An arginine stood out on the target, a bacterial glutamine amidotransferase type-2 domain-containing protein, as a long, charged side chain in a site rich in alanine and proline. The binder facing it was a 65-residue minibinder. All structures and outcomes here were computed, and none came from an experiment.

Target sequence: MMNRPVPQEKPPMCRMLAFASQKPLDIAPFLAHLARLSAHGNLVERWEKRPGGNHPDGWGIAFRGTGETRLLRSGEPAATDPGLAGIRGSADWFLGHVRYASDTATVNERNAHPFLVDGIALGHNGTFRGRIGEEAGSRKVSDTLIFLERLAGAWKERTLAGLHGALERLLSDRGLVGNYSAANMLILSGESLFALRNYRKDEGYYTLYLQAEAGRVTVASEPLDDPPGWRLLDDGELVELSPQAPRSMRIRLAP

Starting binder: MEVPKVNLPEEVRKEFEEKFKEIVEKYDDPQERAREFLKFADKKASEYHSSDEGYLLFFELMAQL

In silico complex, binder last:
């Protein structure tokens, strides 16, 4: 006699982008890129995960304008939300995220990335399991928010080296994070922006590309334009997005 | 709601406007309209010096509906 199978939940999926720049950039083109990724992801469509490759289940941005970080989130589809289209500003640092939810009942502003805890903003593509997954279920909040709470506690010195150590410790704890799908992350703390690419499966979907130009560095789930210059981050590559010169470290995870 | 205006050469703007009109006539679903127009903008980005303007024009044109 066969028992009812354990549900195989399709994890949430996303597209995200960030830039850091010596001189403030108009954010409107990046808002338009978020709208594009919400309506259609070219790389996702080619990977054939879903027809159209859309991510319509909410959006969020964090950016530093005139002296302070702003956080705006919505459960509306980015491509058709006048609230996104009307945002104006320039920014030294920008982080944007568009979401594809496995359960449309979770589509709301509260579940949109990035999350903010103790001065750290986090956008994530992937799904944590283990104790983080259990706590997300019992608290009825995002697994990413709970990971960020743990990261805020573990990241003592808010430097690249401090982040590297905190991420290695947290992601190596198999009881805490479980058999997670991916830990692709865009992390903003103070004036510093970081990107991690790390995945356990679906490498063709869990992508992050970096483009370094004079005075600007950009990371995005998919290249934002056609010209060459987008480099796929390695698995385990942690990058500090410094507009003068990005710096990389590698996380090494316990088996 | 106020959406930024895009500065484009007139002939380029006309090409995007004609494509937008075609898409609006062909599709009723705003998500599908967005998808088709933004795919068109991707295609045109390699043909124009300043590729971001096509994406920004999408916001302007949607606001005029």
């Amino acid at each position: 006699m066969m028992n009812r199978p354990v549900p195989q939940e399709k994890p949430p999926m996303c597209r995200m982008l960030a830039f850091a720049s010596q001189k403030p950039l108009d954010i409107a083109p990046f808002l338009a890129h978020l709208a594009r990724l919400s309506a259609h992801g070219n790389l996702v469509e080619r990977w054939e995960k879903r027809p159209g490759g859309n991510h319509p289940d909410g959006w969020g941005i964090a950016f530093r304008g005139t002296g302070e970080t702003r956080l705006l989130r919505s459960g509306e589809p980015a491509a058709t939300d006048p609230g996104l289209a009307g945002i104006r500003g320039s920014a030294d640092w920008f982080l944007g995220h568009v979401r594809y939810a496995s359960d449309t009942a979770t589509v709301n502003e509260r579940n949109a990335h990035p999350f903010l805890v103790d001065g750290i903003a986090l956008g994530h593509n992937g799904t944590f399991r283990g104790r983080i997954g259990e706590e997300a279920g019992s608290r009825k909040v995002s697994d990413t928010l709970i990971f960020l709470e743990r990261l805020a506690g573990a990241w003592k010195e808010r430097t690249l080296a401090g982040l590297h150590g905190a991420l290695e410790r947290l992601l190596s704890d198999r009881g805490l994070v479980g058999n997670y799908s991916a830990a692709n992350m865009l992390i903003l703390s103070g004036e510093s922006l970081f990107a991690l690419r790390n995945y356990r499966k679906d490498e063709g979907y869990y992508t992050l590309y970096l483009q370094a130009e004079a005075g600007r560095v950009t990371v995005a789930s998919e290249p934002l334009d056609d010209p060459p210059g987008w480099r796929l981050l390695d698995d385990g590559e942690l990058v500090e997005l410094s507009p003068q010169a990005p710096r990389s470290m590698r996380i090494r995870l316990a088996p | 709601m106020e959406v930024p205006k895009v500065n484009l050469p007139e002939e380029v703007r006309k090409e995007f406007e004609e494509k937008f009109k075609e898409i609006v006539e062909k599709y009723d679903d705003p998500q599908e309209r967005a998808r088709e127009f933004l795919k068109f903008a991707d295609k045109k980005a390699s043909e124009y010096h300043s590729s971001d303007e096509g994406y920004l024009l999408f916001f302007e044109l949607m606001a005029q509906l």

Each design was built from and compared with the reference, meaning the best binder up to that point.

## Design 1: P4D and L56Y

In the starting binder, loop residue Pro4 rested against target Arg88, and Leu56 on helix 3 against target Ala28 and Pro29. Replacing them with aspartate and tyrosine was predicted to weaken binding greatly. No reliable pose emerged. Lost loop rigidity or crowding by the tyrosine could have been responsible.

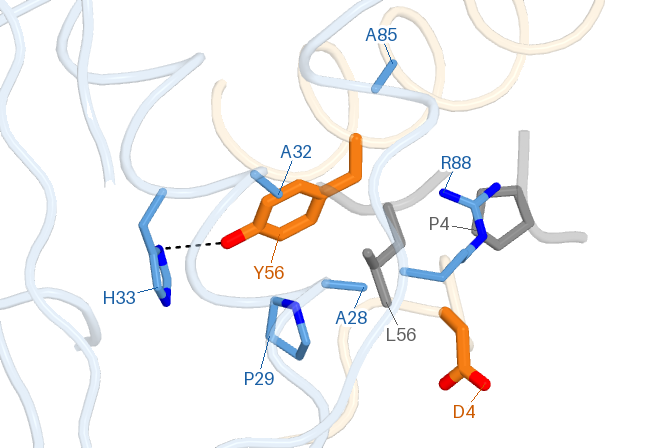
P4D and L56Y near target Ala28, Pro29 and Arg88, with old side chains gray, new ones orange and target residues blue. Here and below, any dashes link polar atoms that lie close in one sampled model; a bond that most other predictions lack is treated as absent in the text.

## Design 2: V3W and P4W

Tryptophans replaced binder Val3 and Pro4, which had touched target Ala85 and Arg88, respectively. The design came out behind in the prediction. Its placement was uncertain, perhaps because the loop could not accommodate two large rings.

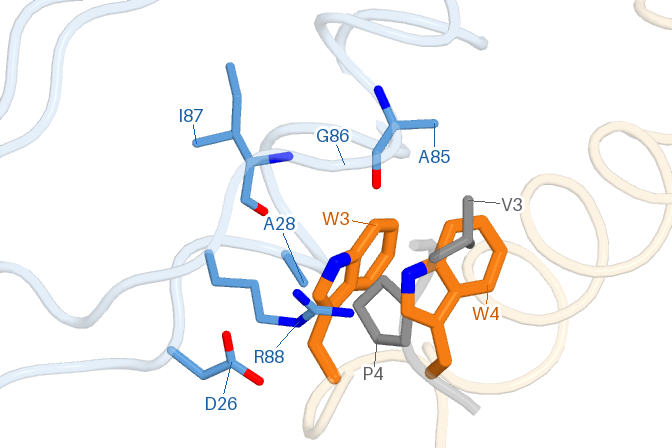
V3W and P4W laid onto the reference pose, near target Ala85 and Arg88.

## Design 3: A34W and R35T

On binder helix 2, Ala34 had grazed target Ala39 and Ala79, while Arg35 lay against target Ala39 and Gly52. With tryptophan and threonine in their places, the predicted effect was strongly negative. The binder found no convincing pose. The tryptophan may have lacked room, though losing the arginine could also have mattered.

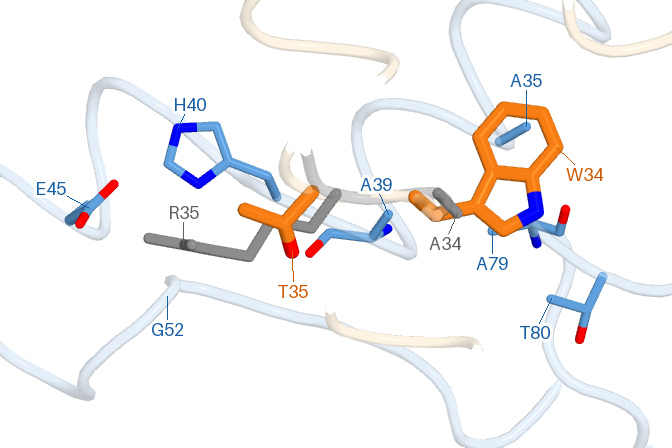
A34W and R35T laid onto the reference pose, near target Ala39, Gly52 and Ala79.

## Design 4: D42S

Serine replaced Asp42 on binder helix 2, which had formed a salt bridge with target Arg36 and a hydrogen bond with target Asn42. This was expected to reduce affinity sharply. No dependable pose remained, suggesting that a short, neutral side chain could not supply the polar anchoring this binder relied on.

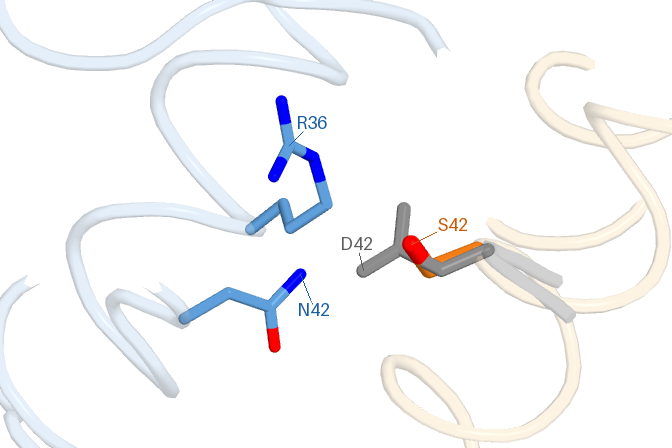
D42S laid onto the reference pose, beside target Arg36 and Asn42.

## Design 5: Q31M and D52T

Binder Gln31 on helix 2 had touched target Pro77 and hydrogen-bonded to Thr80. Binder Asp52 on helix 3 had touched target Pro29 and hydrogen-bonded to His33. Changing them to methionine and threonine put the design far ahead in the prediction, and it became the reference.

Met31 nestled among target Ala39, Pro56, Pro77, Ala79 and Thr80, while Thr52 met target Ala28. A flexible, nonpolar chain plausibly suited that proline and alanine pocket better than an amide, but neither replacement was tested alone.

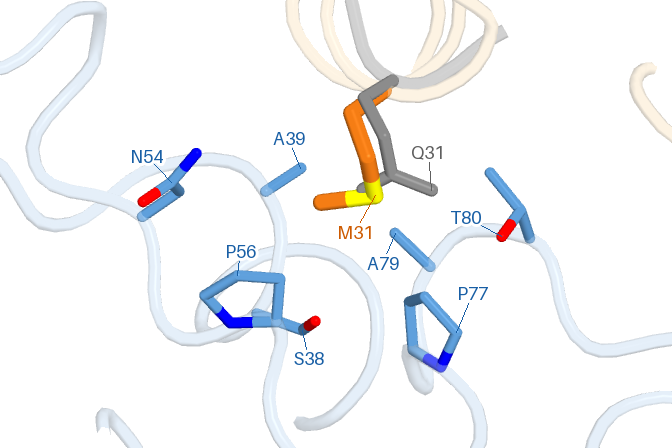
Q31M among target Ala39, Pro56, Pro77, Ala79 and Thr80.

## Design 6: Y55K and L56E

Lysine and glutamate replaced two residues on binder helix 3. Tyr55 had contacted target Leu31, Ala32, Ala35 and Ala85, with a hydrogen bond to the Ala85 backbone, and binder Leu56 had also touched that alanine. The result was far inferior by the score.

The pose shifted, leaving Lys55 against target Arg36 and Glu56 against target Pro29, and binder Phe59 lost target Thr80 and Asp81. Charges were probably a poor match for this largely nonpolar surface.

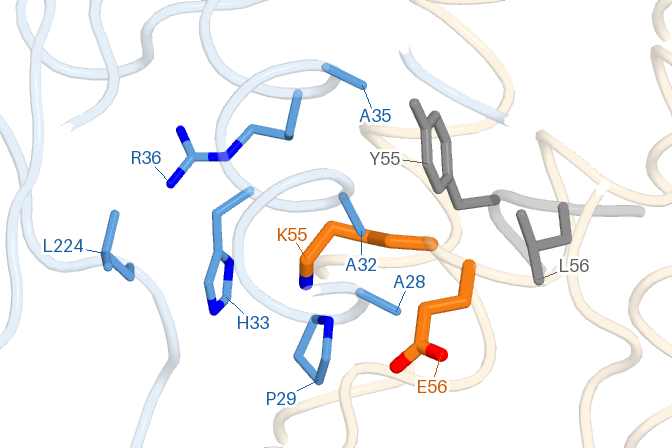
Y55K and L56E near target Pro29, Ala32 and Arg36.

## Design 7: D42E

Binder Asp42, salt-bridged to target Arg36, was lengthened to glutamate. Predicted binding was essentially unchanged, and the reference stayed. Glu42 kept the same bridge, so charge apparently mattered more than exact length.

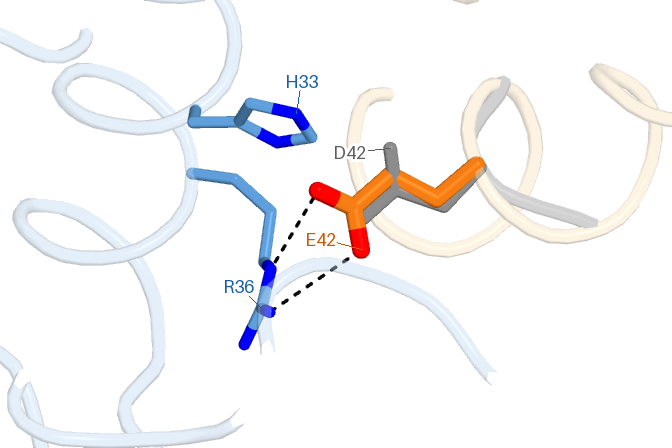
D42E beside target His33 and Arg36.

## Design 8: L38F

Leu38 on binder helix 2, which had touched target Ala35, became phenylalanine. The replacement was predicted to strengthen binding and was carried forward.

The ring spread over target Ala35, Arg36 and Ala39. As the pose shifted, binder Tyr55 also reached target Arg36, and binder Leu56 reached target Ala32. Binder Asp42 lost its salt bridge, but the broader packing seemingly more than compensated.

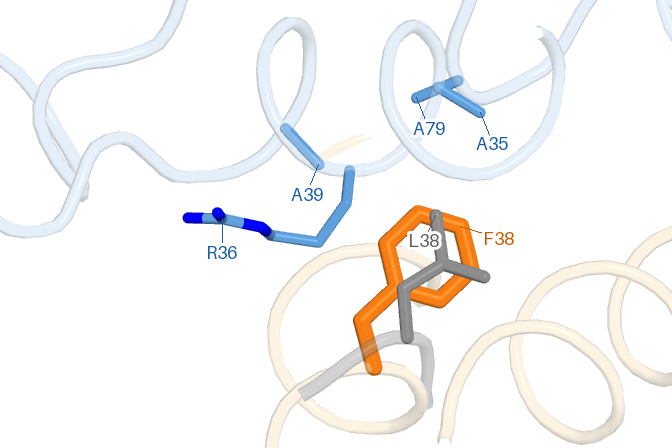
L38F beside target Ala35, Arg36, Ala39 and Ala79.

## Design 9: F16Y and D29N

Neither binder Phe16 on helix 1 nor Asp29 in a loop had made lasting contact with the target. Replacing them with tyrosine and asparagine had a positive predicted effect, and this design became the reference. The new residues made no lasting contact either, so the contacts did not explain the gain.

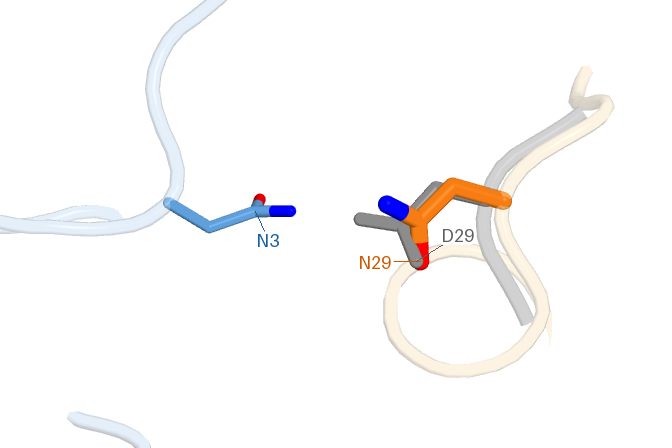
D29N with target Asn3.

## Design 10: M31N and Y55W

Asparagine replaced binder Met31, which had sat against target Pro56, Pro77 and Ala79, and tryptophan replaced binder Tyr55, which had met target Ala32 and Arg36. The pair came out far behind in the prediction. No trustworthy pose was found. A short amide may have left the pocket underfilled, or the larger ring may have fitted poorly.

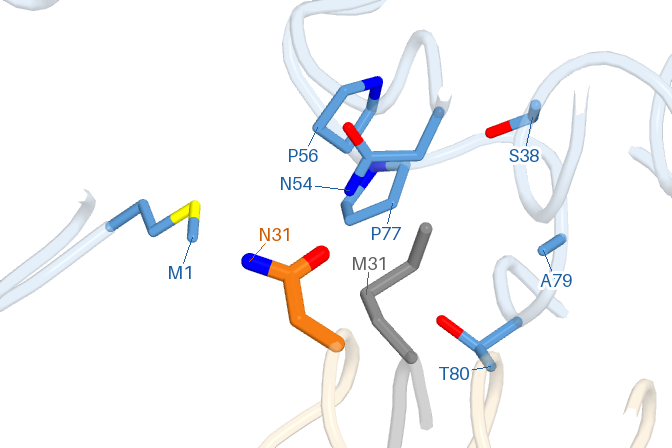
M31N near target Pro56, Pro77 and Ala79.

## Design 11: M31Y and F38L

Binder Met31, in the same pocket, became tyrosine, while Phe38, covering target Ala35, Arg36, Ala39 and Ala79, reverted to leucine. This was expected to reduce affinity. The binder docked differently, with Tyr31 on target Pro82 and Gly83 and Leu38 lacking a consistent partner. Giving up both earlier packing sites was the likely cost.

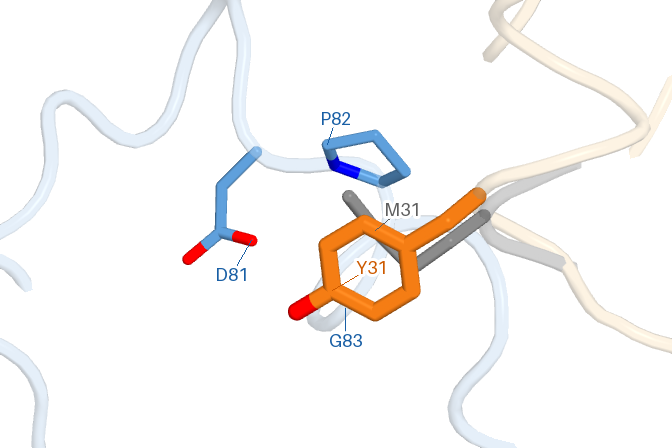
M31Y near target Pro82 and Gly83, with the reference binder laid onto the new pose.

## Design 12: E32I

Isoleucine replaced Glu32 on binder helix 2, which had no regular partner on the target. The design came out level in the prediction and was not kept. Ile32 reached target Met2, a contact probably too peripheral to help.

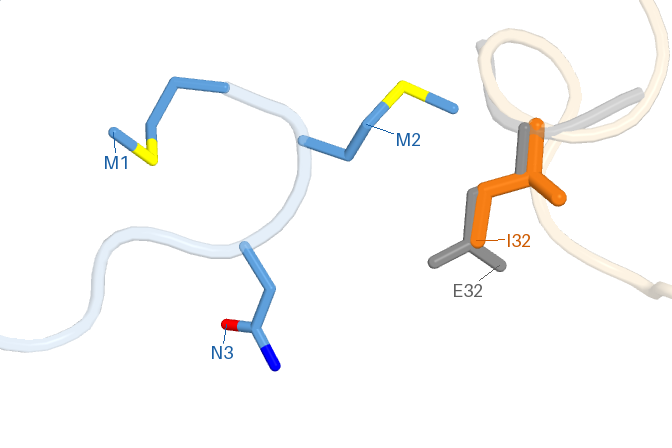
E32I near target Met1, Met2 and Asn3.

## Design 13: F59D

Phe59 on binder helix 3 had spanned target Ala35, Ala79, Thr80, Asp81 and Ala85. Aspartate there was predicted to weaken binding severely. The binder could no longer be placed reliably, presumably because the replacement removed a broad nonpolar contact and brought a negative charge near target Asp81.

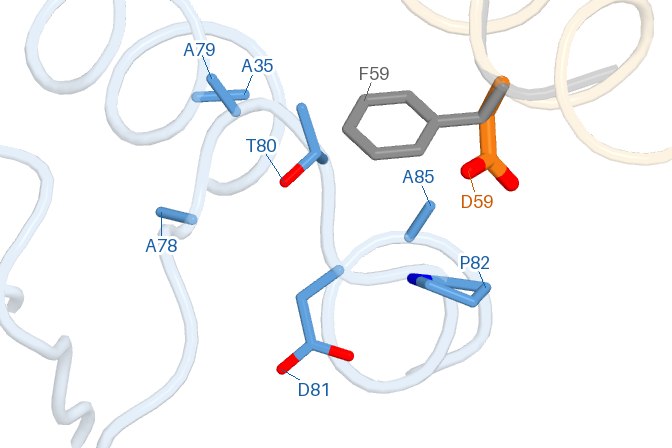
F59D laid onto the reference pose, near target Ala35, Asp81 and Ala85.

## Design 14: F38M and Y55F

Binder Phe38 and Tyr55, both lying along the target helix that carries Arg36, became methionine and phenylalanine. The predicted effect was about neutral, leaving the reference in place. The pose was different, however, with Met38 on target Thr80 and Pro82, and Phe55 on target Ala79 through Pro82 and Ala85. The new packing may have offset what was lost, so the tie said little about these residues in the reference pose.

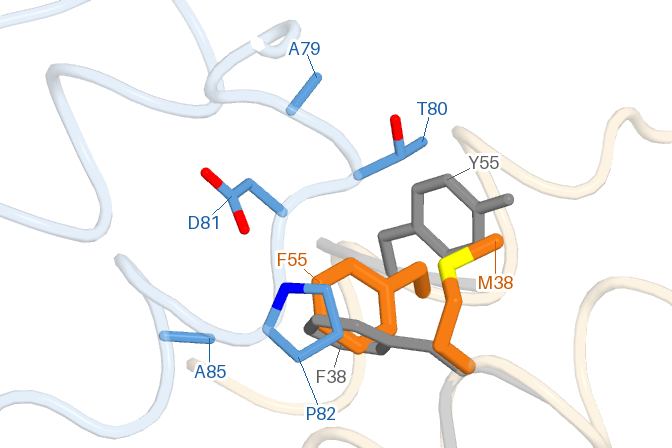
F38M and Y55F near target Thr80, Pro82 and Ala85, with the reference binder laid onto the new pose.

## Design 15: A34L

Binder Ala34, only brushing target Ala39, Ala79 and Thr80, was enlarged to leucine. By the score, this design was greatly inferior. It had no well-defined pose. Together with design 3, this suggested that the light contact marked a tight gap with little room beyond a methyl group.

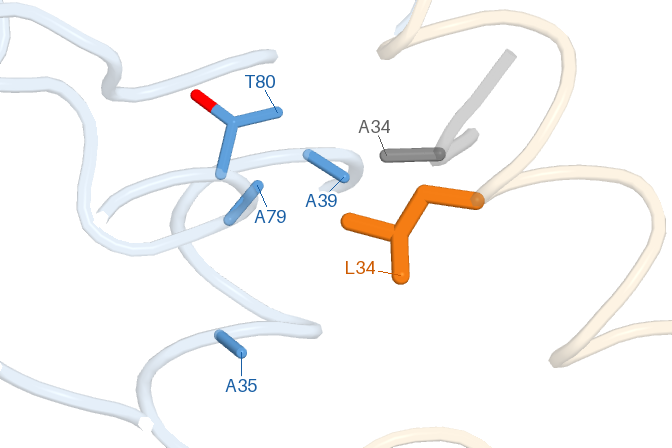
A34L among target Ala35, Ala39, Ala79 and Thr80.

## Design 16: A34L and F59A

The same leucine was paired with alanine in place of binder Phe59, changing two residues that had faced target Ala79 and Thr80. A large loss of affinity was expected, and no credible pose appeared. Trimming the ring evidently did not rescue the leucine, and its own cost could not be separated.

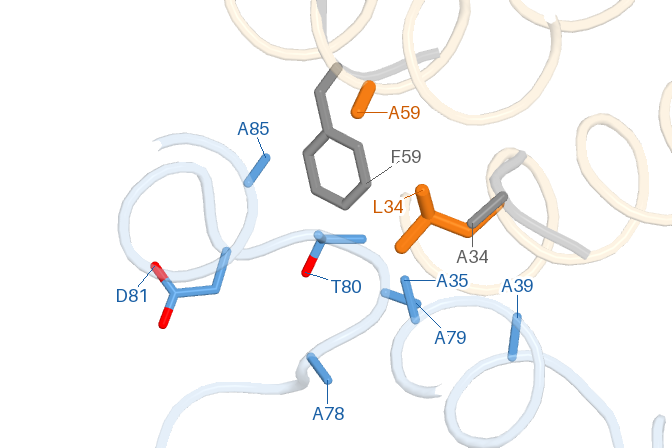
A34L and F59A laid onto the reference pose, near target Ala35, Ala79 and Thr80.

## Design 17: M31Y and F38H

Tyrosine replaced binder Met31 beside target Pro56 and Pro77, and histidine replaced binder Phe38 beside target Ala35 and Arg36. The prediction was roughly a tie, and neither replacement was kept.

In a different pose, Tyr31 met target Pro82 and Gly83, and His38 met target Thr80 and Pro82. Only position 38 distinguished this from design 11, so histidine probably supplied packing that leucine had not.

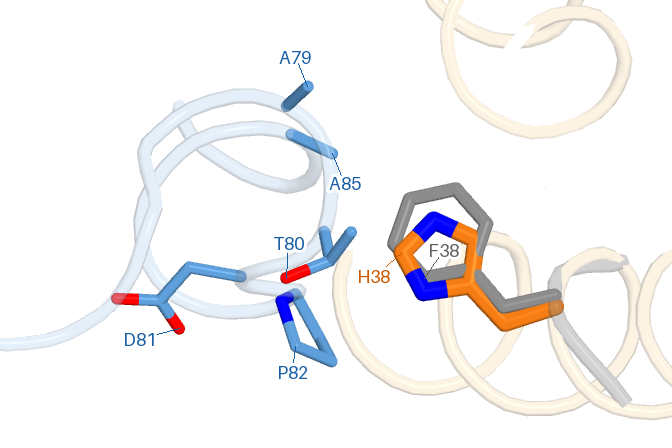
F38H near target Thr80 and Pro82, with the reference binder laid onto the new pose.

## What the predictions favored

Design 9 was the best overall and came out far ahead of the start in the prediction, carrying F16Y, D29N, Q31M, L38F and D52T.

Final binder: MEVPKVNLPEEVRKEYEEKFKEIVEKYDNPMERAREFFKFADKKASEYHSSTEGYLLFFELMAQL

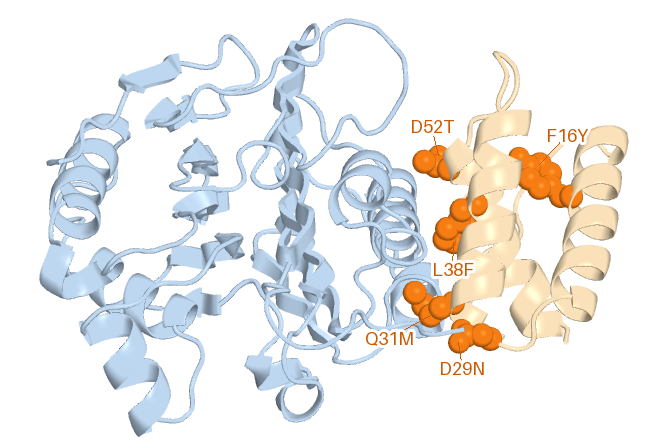
The final complex, with the target pale blue, the binder pale orange and side chains that differ from the start as orange spheres.

The predictions favored nonpolar packing from binder helices 2 and 3. In the confidently modelled final interface, flexible Met31 lay against target Pro56, Pro77 and Ala79. The binder's aromatic Phe38 and Tyr55 both met target Arg36, and its Phe59 ring bridged target Ala35 and the stretch from Ala79 to Ala85. Uncharged binder Thr52 and Leu56 covered the area around target Pro29 and Ala32.

Among the polar positions, binder Arg35 and Lys39 touched target His40, and the lysine paired with target Glu45. Either acid served at binder position 42, whereas serine did poorly, though both tests preceded the loss of that salt bridge.

The predictions disfavored bulk at binder position 34, aspartate at 59, and charges introduced together at 55 and 56. Both designs that replaced binder Pro4 also lost ground, as did the one pairing Asn31 with Trp55. Some alternatives at 31, 38 and 55 held level in other poses, but the preferred arrangement was a methionine and three aromatic rings, with a small alanine at 34.